Nanobody mutations against a thrombospondin-like N-terminal domain

The target, a thrombospondin-like N-terminal domain-containing protein from Euteleosteomorpha: MIYTVCSQCESILPFSGPSIVNHPSSEPVDVLKVLEFQNYPEGVRKTSGFCTNRRASKPDTAYRVAKQVQFSVPTTQLFPGGVFPEDFSILTTVRPKSGLQSFLLSIYNEQGVQQLGVEVGRSPVFLYEDQTGKPAPEDYPLFSTLNLADGKWHRVAISVEKKTVTIIVDCKKKIAKPLLRSDQASVSTNGITVFGTRILDEEVFQGDIQQLLIVPDAKAAYDYCEHYSPDCDTPHGDSLQAQEPEEEVSQPGRMRRVFNCSST

The starting nanobody, numbered sequentially along the chain: EVQLVESGGGLVQPGGSLRLSCAASGFTIKKSELSWVRQAPGKGLEWVSYIFVPIDYTNYADSVKGRFTISRDNSKNTLYLQMNSLRAEDTASYYCARRGRYGGEFDVWGQGTLVTVSS

Folding the sequences together gives this model.
Amino acid sequence: MIYTVCSQCESILPFSGPSIVNHPSSEPVDVLKVLEFQNYPEGVRKTSGFCTNRRASKPDTAYRVAKQVQFSVPTTQLFPGGVFPEDFSILTTVRPKSGLQSFLLSIYNEQGVQQLGVEVGRSPVFLYEDQTGKPAPEDYPLFSTLNLADGKWHRVAISVEKKTVTIIVDCKKKIAKPLLRSDQASVSTNGITVFGTRILDEEVFQGDIQQLLIVPDAKAAYDYCEHYSPDCDTPHGDSLQAQEPEEEVSQPGRMRRVFNCSST
Amino acid sequence: EVQLVESGGGLVQPGGSLRLSCAASGFTIKKSELSWVRQAPGKGLEWVSYIFVPIDYTNYADSVKGRFTISRDNSKNTLYLQMNSLRAEDTASYYCARRGRYGGEFDVWGQGTLVTVSS
């Protein structure tokens, strides 16, 4: 059953790992569990998580992802019922390497068009493009006041509801933007989901990640800190410093501004 | 300059095989998504196959599944399309194209190579 073609995703399918939600509308999709991170694939090791002191018997743990490591899974393994929710939340607890600019999560359709992307870095973009090609790249939501790659842990929740995307950072900073998608917008489940990269990017995600969920409920983003990442007496204050020369601040916004060259 | 150049087209009998090549220059294919797209005489463009090279993931149009195989050689910076069990309806100009960073558009196209399947 183990295959080396395409991705490591084939090697994880027949294992006894937890069965990720088929298509129940209320069940969270645990992307890291589907990728089998709990089995510490090559390039993934255990590290301390977001919270060092909870009332639970165990401290938080997380996954440290090494440089140049890529992970993928057929999107049908995340959504076995074949339906990606129109409205949803993405919940993640992550500590990117300081100065990093990369995609944490990318979903491609069956023809290789990227339909969903969650960027971590300065001025992150939320890439969403429905089956009709909307929004166009010049209209992707851009969160120009954020820096998610400052070397600190962040709890990030993204709510997609109708024609609005809202990002909530660290249970406090909330920013809503229009999402100019068509009515009945859809994301195909017949392609591939990629963790840590996208096409043409030189840098692959490097840093720590504790959680990455896709929840078929746009409201879940607003409850992230209460229900999915509750009470922490002692959050980590440590910064994850770049282990290589930091990427020069090469204008992450300029990279997205270059989008205008391809929009027409 | 970023370029894609196809080669390997020609005349082949039904049931025959042909291998197309697409040489890339000015960028590395190992970070790219590359597609084969074809255009039959007098018809529109038809997507055939793609490879997402970083993870070696491939997919195909239903019309060619099981007969065509996309592959690449990173050291030669070259994409391939192996076409087996060719049929008359496979007659087309075959283009290789690179998916742009954003949106669904291809930002680099080759000039095409003609494949003719006839008795």

All structures here are computed models, so every effect on binding is a prediction rather than a measurement.

Round 1. E33Y, D56E and Y102P together ranked far worse than the starting design, which remained the incumbent. The variant could not be placed reliably on the target. Originally, Glu33 in CDR1 lay against target Gly112 and Ile199, Tyr102 in CDR3 rested on target Pro137, Tyr140 and Arg198, and Asp56 in CDR2 had no lasting contact. Proline removes a broad ring and restricts the backbone, but any of the three mutations could have contributed.

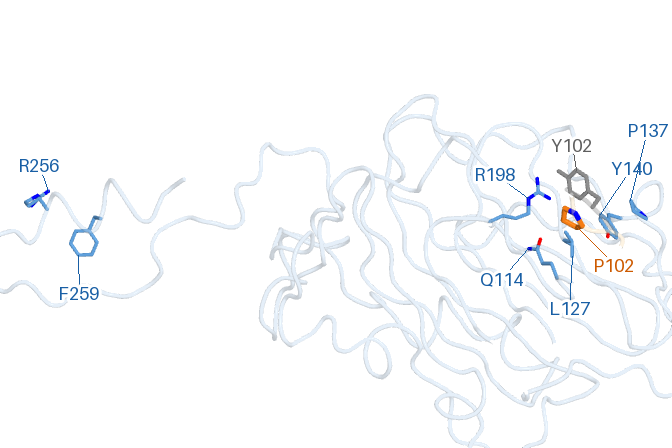
Y102P near target Pro137, Tyr140 and Arg198, with the old side chain gray, the new one orange and target residues blue. Here and below, any dashes link polar atoms that lie close in one sampled model; the description keeps to bonds found in a majority of the models.

Round 2. The CDR3 pair G100A and R101K outperformed the incumbent in silico and replaced it. Binder Ala100 only grazed target Ile199, as glycine had. Lys101 kept arginine's salt bridge to target Asp201, its contact with Leu200 and its backbone hydrogen bond to Arg198. It lost a hydrogen bond to the Leu200 backbone, but also the close approach to Arg198's like charge. Less repulsion or a stiffer loop may have helped, though neither mutation was tested alone.

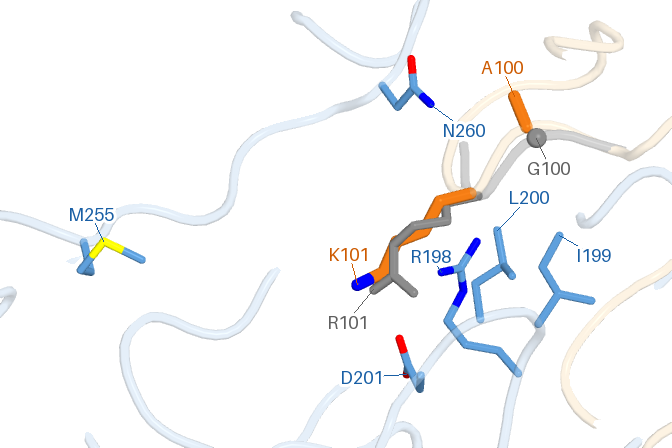
R101K and G100A beside target Arg198, Ile199, Leu200 and Asp201.

Round 3. With Y102V, computed binding went down sharply, and the mutation was dropped. The incumbent's Tyr102 spanned target Leu127, Pro137, Tyr140 and Arg198, whereas the valine variant had no dependable bound model. A short, branched side chain probably could not reach across that patch.

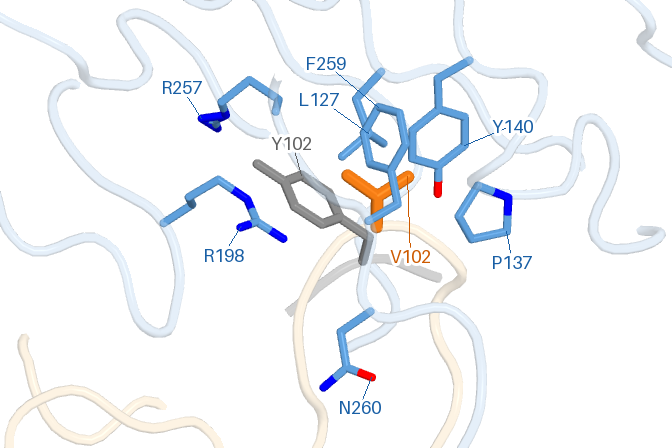
Y102V overlaid on the earlier pose, with target Leu127, Pro137, Tyr140 and Arg198.

Round 4. Y102R was predicted to weaken binding greatly, so the incumbent stood. Its placement was too uncertain to read contacts from. Arginine has the length valine lacks, but it would bring a positive charge to where the binder's tyrosine met target Arg198, making repulsion a plausible cause.

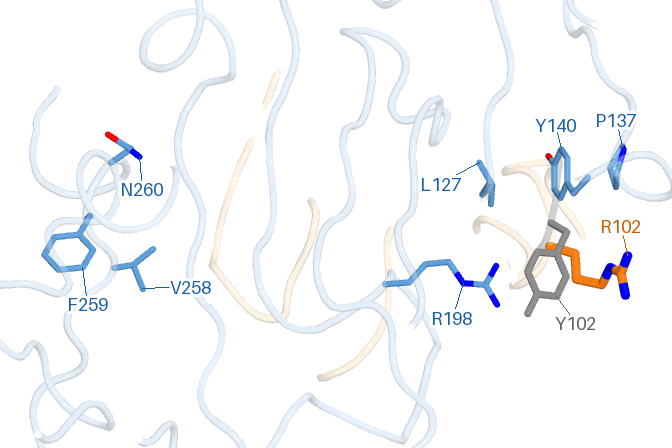
Y102R with target Leu127, Pro137, Tyr140 and Arg198.

Round 5. E105P with D107G, both in CDR3, ranked far worse and was discarded. Neither original residue touched the target consistently, so direct contacts do not explain why the variant lacked a credible pose. Proline and glycine may have altered the loop's shape, and the binder also lost two negative charges.

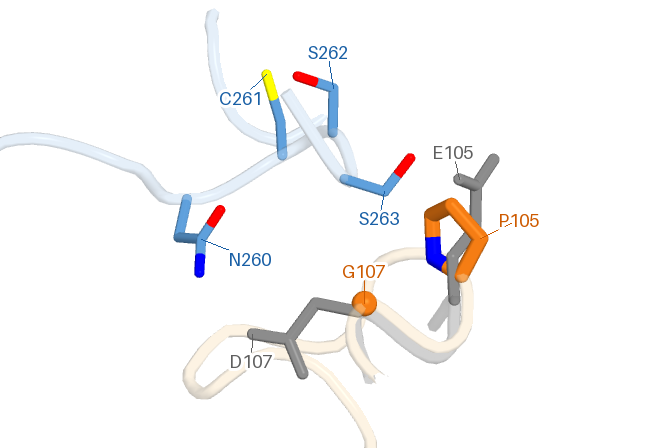
D107G and E105P overlaid on the earlier pose, near target Asn260, Cys261, Ser262 and Ser263.

Round 6. F52V, in CDR2, underperformed in silico by a wide margin and was not kept. The binder's Phe52 had nestled among target Tyr108, Val194, Arg198 and Ile199, and with valine no trustworthy complex emerged. Valine is still hydrophobic, which suggests that this largely nonpolar patch also needed the ring's size and flat shape.

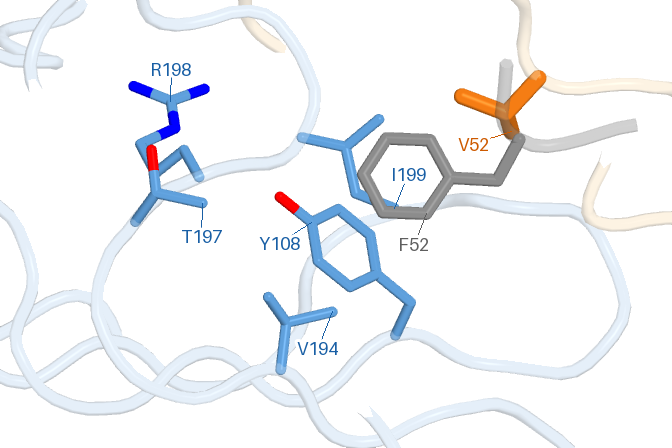
F52V with target Tyr108, Val194, Arg198 and Ile199.

Round 7. Combining K31G and Y102N sent computed binding far down, leaving the incumbent in place. The variant's position on the target was unresolved. Lys31 in CDR1 had formed a backbone-to-backbone hydrogen bond with target Leu200, which glycine could also make, though from a floppier loop. Asparagine at binder position 102 would cover less of the Pro137 and Tyr140 patch on the target. The two effects could not be separated.

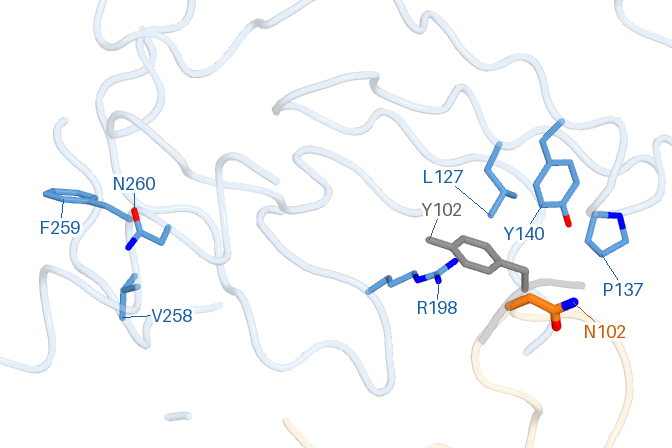
Y102N with target Leu127, Pro137, Tyr140 and Arg198.

Round 8. F52R and E105G were jointly predicted to weaken binding substantially and were set aside. No convincing bound arrangement was found. Binder Glu105 had no stable contact to lose, while replacing Phe52 would put a positive charge among target Tyr108, Val194 and Ile199, close to Arg198. That made F52R the likelier cause, although an effect of glycine on CDR3 remained possible.

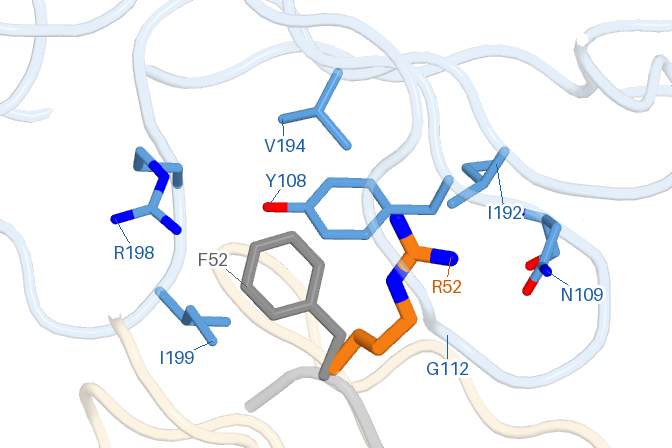
F52R overlaid on the earlier pose, with target Tyr108, Val194, Arg198 and Ile199.

Round 9. G104N, in CDR3, ranked far worse and was not carried forward. Glycine had only brushed target Val113 and Glu129. Asparagine pressed against both and hydrogen-bonded to Glu129 and the Gln114 backbone, but the binder shifted. Its Pro54 and Ile55 reached target Ile199, while Lys31 lost its bond to Leu200, Glu33 left Ile199 and Phe52 left Arg198. The new hydrogen bonds apparently did not repay the cost of accommodating the amide.

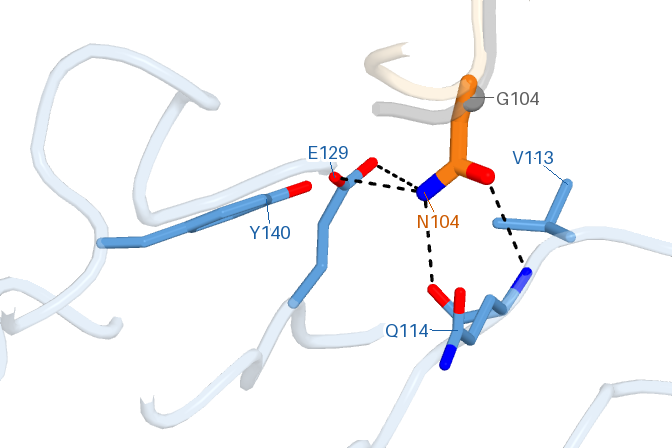
G104N with target Val113, Gln114, Glu129 and Tyr140.

Round 10. The triple mutation F52D, R98H and E105D underperformed heavily in silico, and the incumbent stayed. The model gave no reliable placement. In the binder's CDR3, Arg98 had only skimmed target Leu200 and Glu105 had no persistent partner. Swapping Phe52 for a small carboxylate beside target Tyr108, Val194 and Ile199 therefore seemed the most damaging change, though it was not isolated.

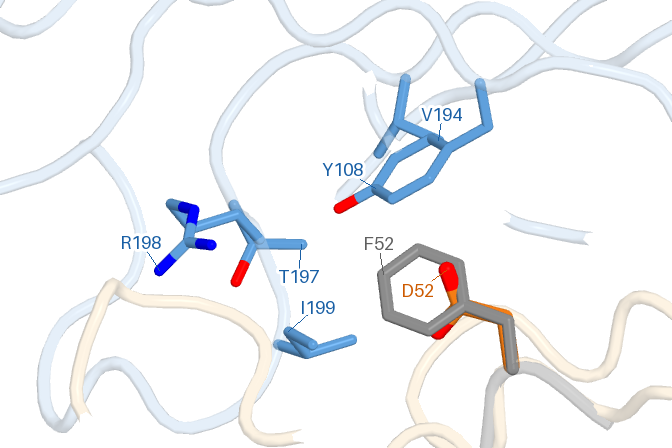
F52D overlaid on the earlier pose, with target Tyr108, Val194, Arg198 and Ile199.

Round 11. G104S was predicted to strengthen binding and became part of the new incumbent. Where glycine had made little contact, binder Ser104 sat against target Val113 and hydrogen-bonded to Glu129 through both backbone and side chain. The pose shifted, bringing binder Phe52, Pro54 and Ile55 onto target Gly112, Leu200 and Ile199, respectively. Lys31, Glu33 and Phe52 lost the same contacts as with asparagine, so those losses alone could not explain round 9. The smaller hydroxyl probably fitted beside Glu129 more easily.

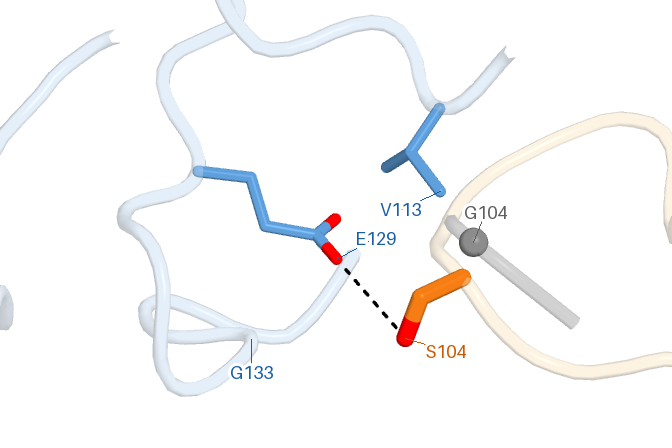
G104S with target Val113, Glu129 and Gly133.

Round 12. With E33I alone, computed binding fell steeply, and the incumbent kept its glutamate. Binder Glu33 had touched target Gly112, whereas isoleucine met Tyr108 and Ile199, seemingly suitable hydrophobic partners. Binder Tyr50 gained a hydrogen bond to the target's Asn109 backbone, and Phe52 reached Ile192. However, binder Pro54 left target Leu200, Ser104 lost its backbone bond to Glu129, and Lys101 drew near Arg198's like charge. These indirect costs may have outweighed the local gain.

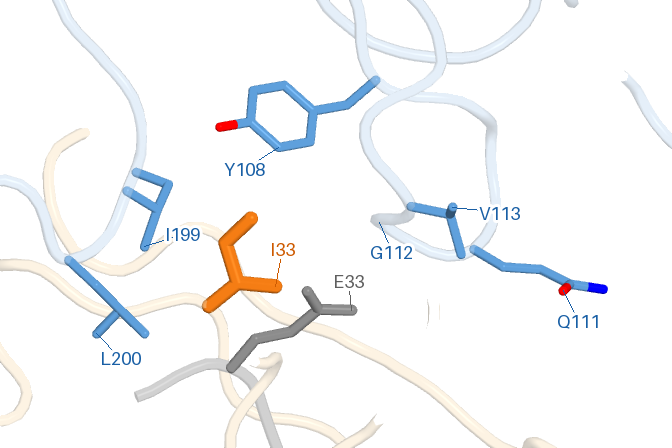
E33I with target Tyr108, Gly112, Ile199 and Leu200.

Round 13. E33I, P54S and Y102E together ranked far better, and all three entered the incumbent. Binder Ile33 retained glutamate's contact with target Gly112 and added Tyr108 and Ile199. Ser54 in CDR2 traded proline's contact with target Leu200 for a hydrogen bond to Gln70. Glu102 gave up tyrosine's contact with target Leu127 but lay along Pro137, Tyr140 and Arg198, forming a salt bridge with the arginine. Binder Lys31 regained its backbone bond to target Leu200, while Lys101 lost its own to Arg198. Since E33I alone had ranked far worse, the gain depended on one or both companion mutations. Charge pairing with Arg198 was an appealing explanation, but Y102E was never isolated.

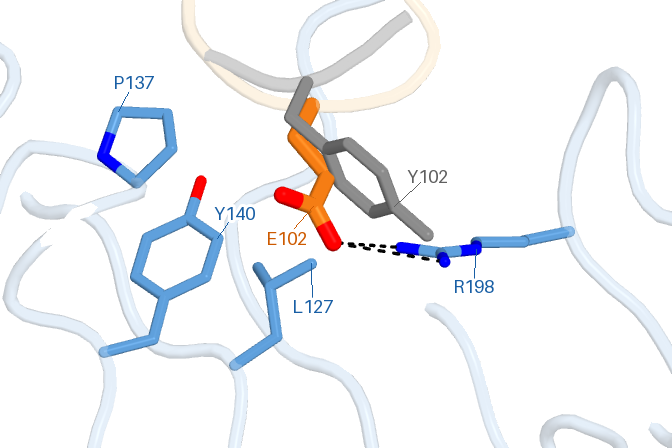
Y102E with target Leu127, Pro137, Tyr140 and Arg198.

Round 14. K31M, F52L and I55F in combination were predicted to weaken binding markedly and were rejected. Binder Lys31 had hydrogen-bonded to the target backbone at Leu200, Asp201 and Glu202, while methionine made only glancing contact. Leu52 kept target Ile199 but lost Tyr108 and Val194. Phe55 in CDR2 gave up target Ile192 and spread onto Val194, Thr197 and Ile199, and neighboring Ser54 lost its bond to target Gln70. A ring at binder position 55 apparently could not offset the combined losses.

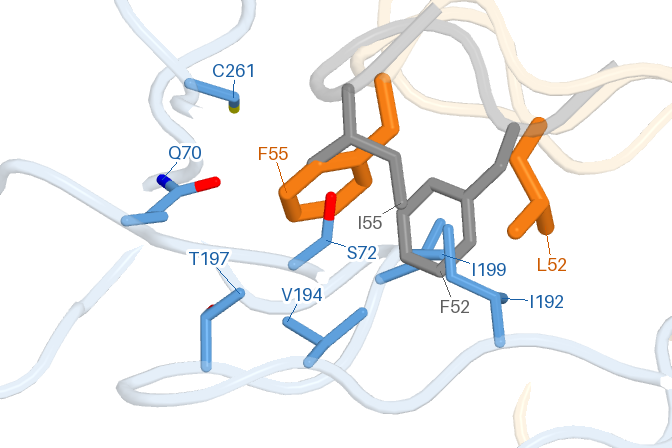
I55F and F52L with target Gln70, Ser72, Ile192, Val194, Thr197 and Ile199.

Round 15. I33W underperformed severely in silico, so isoleucine stayed. The binder's Ile33 had fitted between target Tyr108, Gly112 and Ile199, and the tryptophan variant could not be positioned with any certainty. The indole was probably too bulky, which would also fit the result with tyrosine in round 1.

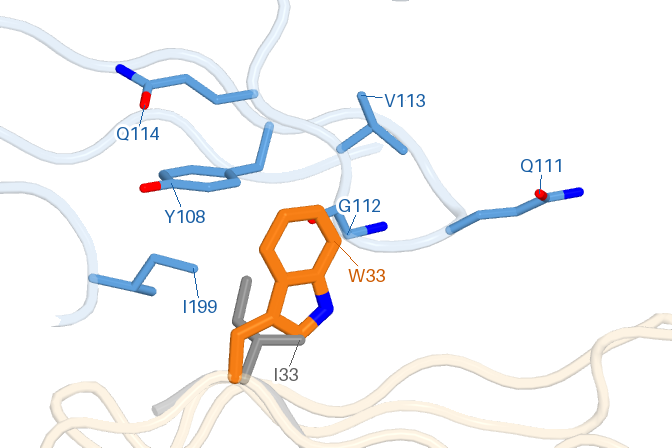
I33W overlaid on the earlier pose, with target Tyr108, Gly112 and Ile199.

Round 16. Computed binding went down a long way with S32Y, A100M and E102N, and none was retained. Tyr32 in CDR1 made firmer contact with target Leu200 than serine had, while Met100, like alanine, scarcely reached Ile199. Asn102 still touched target Pro137 and Tyr140 but replaced the Arg198 salt bridge with a neutral hydrogen bond. In CDR2, Asn59 gained a bond to the target's Asn190 backbone, but Ser54 and Ile55 both left Gln70. The lost charge pair may have mattered, though the bulkier residues could have contributed too.

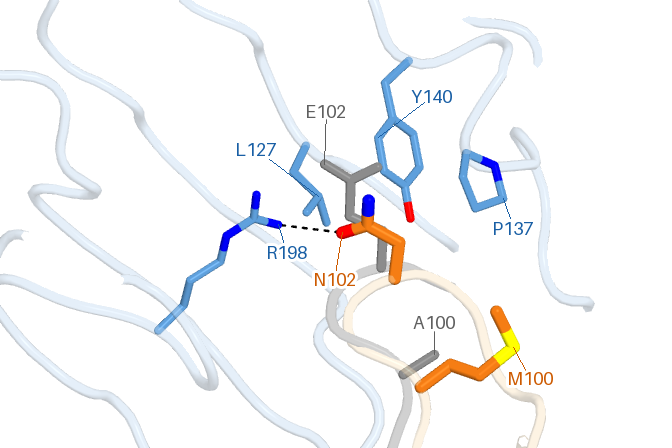
E102N and A100M with target Leu127, Pro137, Tyr140 and Arg198.

Round 17. K101D ranked far worse, and the incumbent was unchanged. Binder Lys101 had rested against target Arg198 and Leu200 and formed a salt bridge with Asp201, whereas aspartate hardly touched Leu200. The pose moved, giving binder Tyr50 new hydrogen bonds to the target backbone but breaking Lys31's bond to Leu200 and pulling Ile33 off Tyr108 and Gly112. Lysine's reach and its pairing with Asp201 seemed to matter more than its repulsion from Arg198.

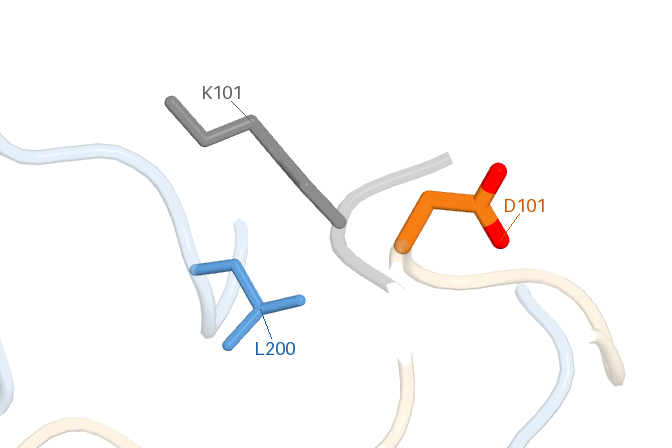
K101D with target Leu200, showing the old binder overlaid on the new pose.

The best design overall came from round 13. It carried E33I, P54S, G100A, R101K, Y102E and G104S, ranked far better than the start and had a confidently modeled interface.

Its sequence: EVQLVESGGGLVQPGGSLRLSCAASGFTIKKSILSWVRQAPGKGLEWVSYIFVSIDYTNYADSVKGRFTISRDNSKNTLYLQMNSLRAEDTASYYCARRAKEGSEFDVWGQGTLVTVSS

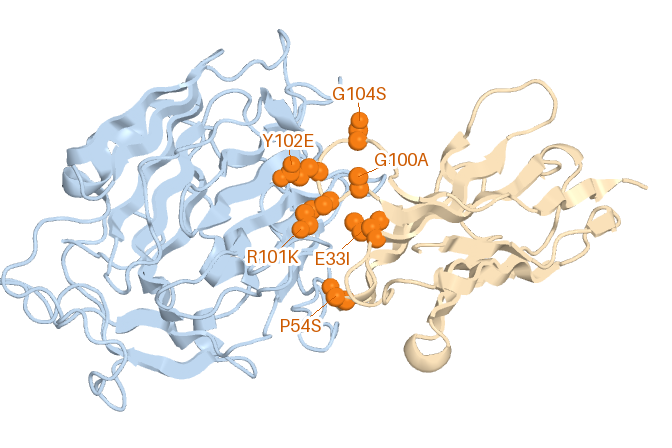
The final complex, with the target pale blue, the binder pale orange and side chains that differ from the start as orange spheres.

The predictions favored a hydrophobic core against target Tyr108, Val194 and Ile199, with phenylalanine at binder position 52. Isoleucine at 33 joined that core, but was favored only alongside Ser54 and Glu102. Around the target's Arg198 to Glu202 loop, the preferred design had a long, positive side chain at 101 for Asp201, glutamate at 102 for Arg198, and Lys31 bonding to the backbone. Small hydroxyls suited the polar edges, with Ser104 at target Glu129 and Ser54 at Gln70. Binder Trp47, Tyr50, Asn59 and Arg99 held the target's Asn109 to Gly112 stretch, Tyr57 met Ile192, and Gly103 bonded to Tyr140, although none of these was varied.

The predictions argued against smaller or charged residues at binder position 52, large rings at 33, aspartate at 101, valine or arginine at 102, and asparagine at 104. They also suggested caution with proline or glycine in CDR3, even at positions without steady contacts, and with judging any mutation by its own new contacts alone.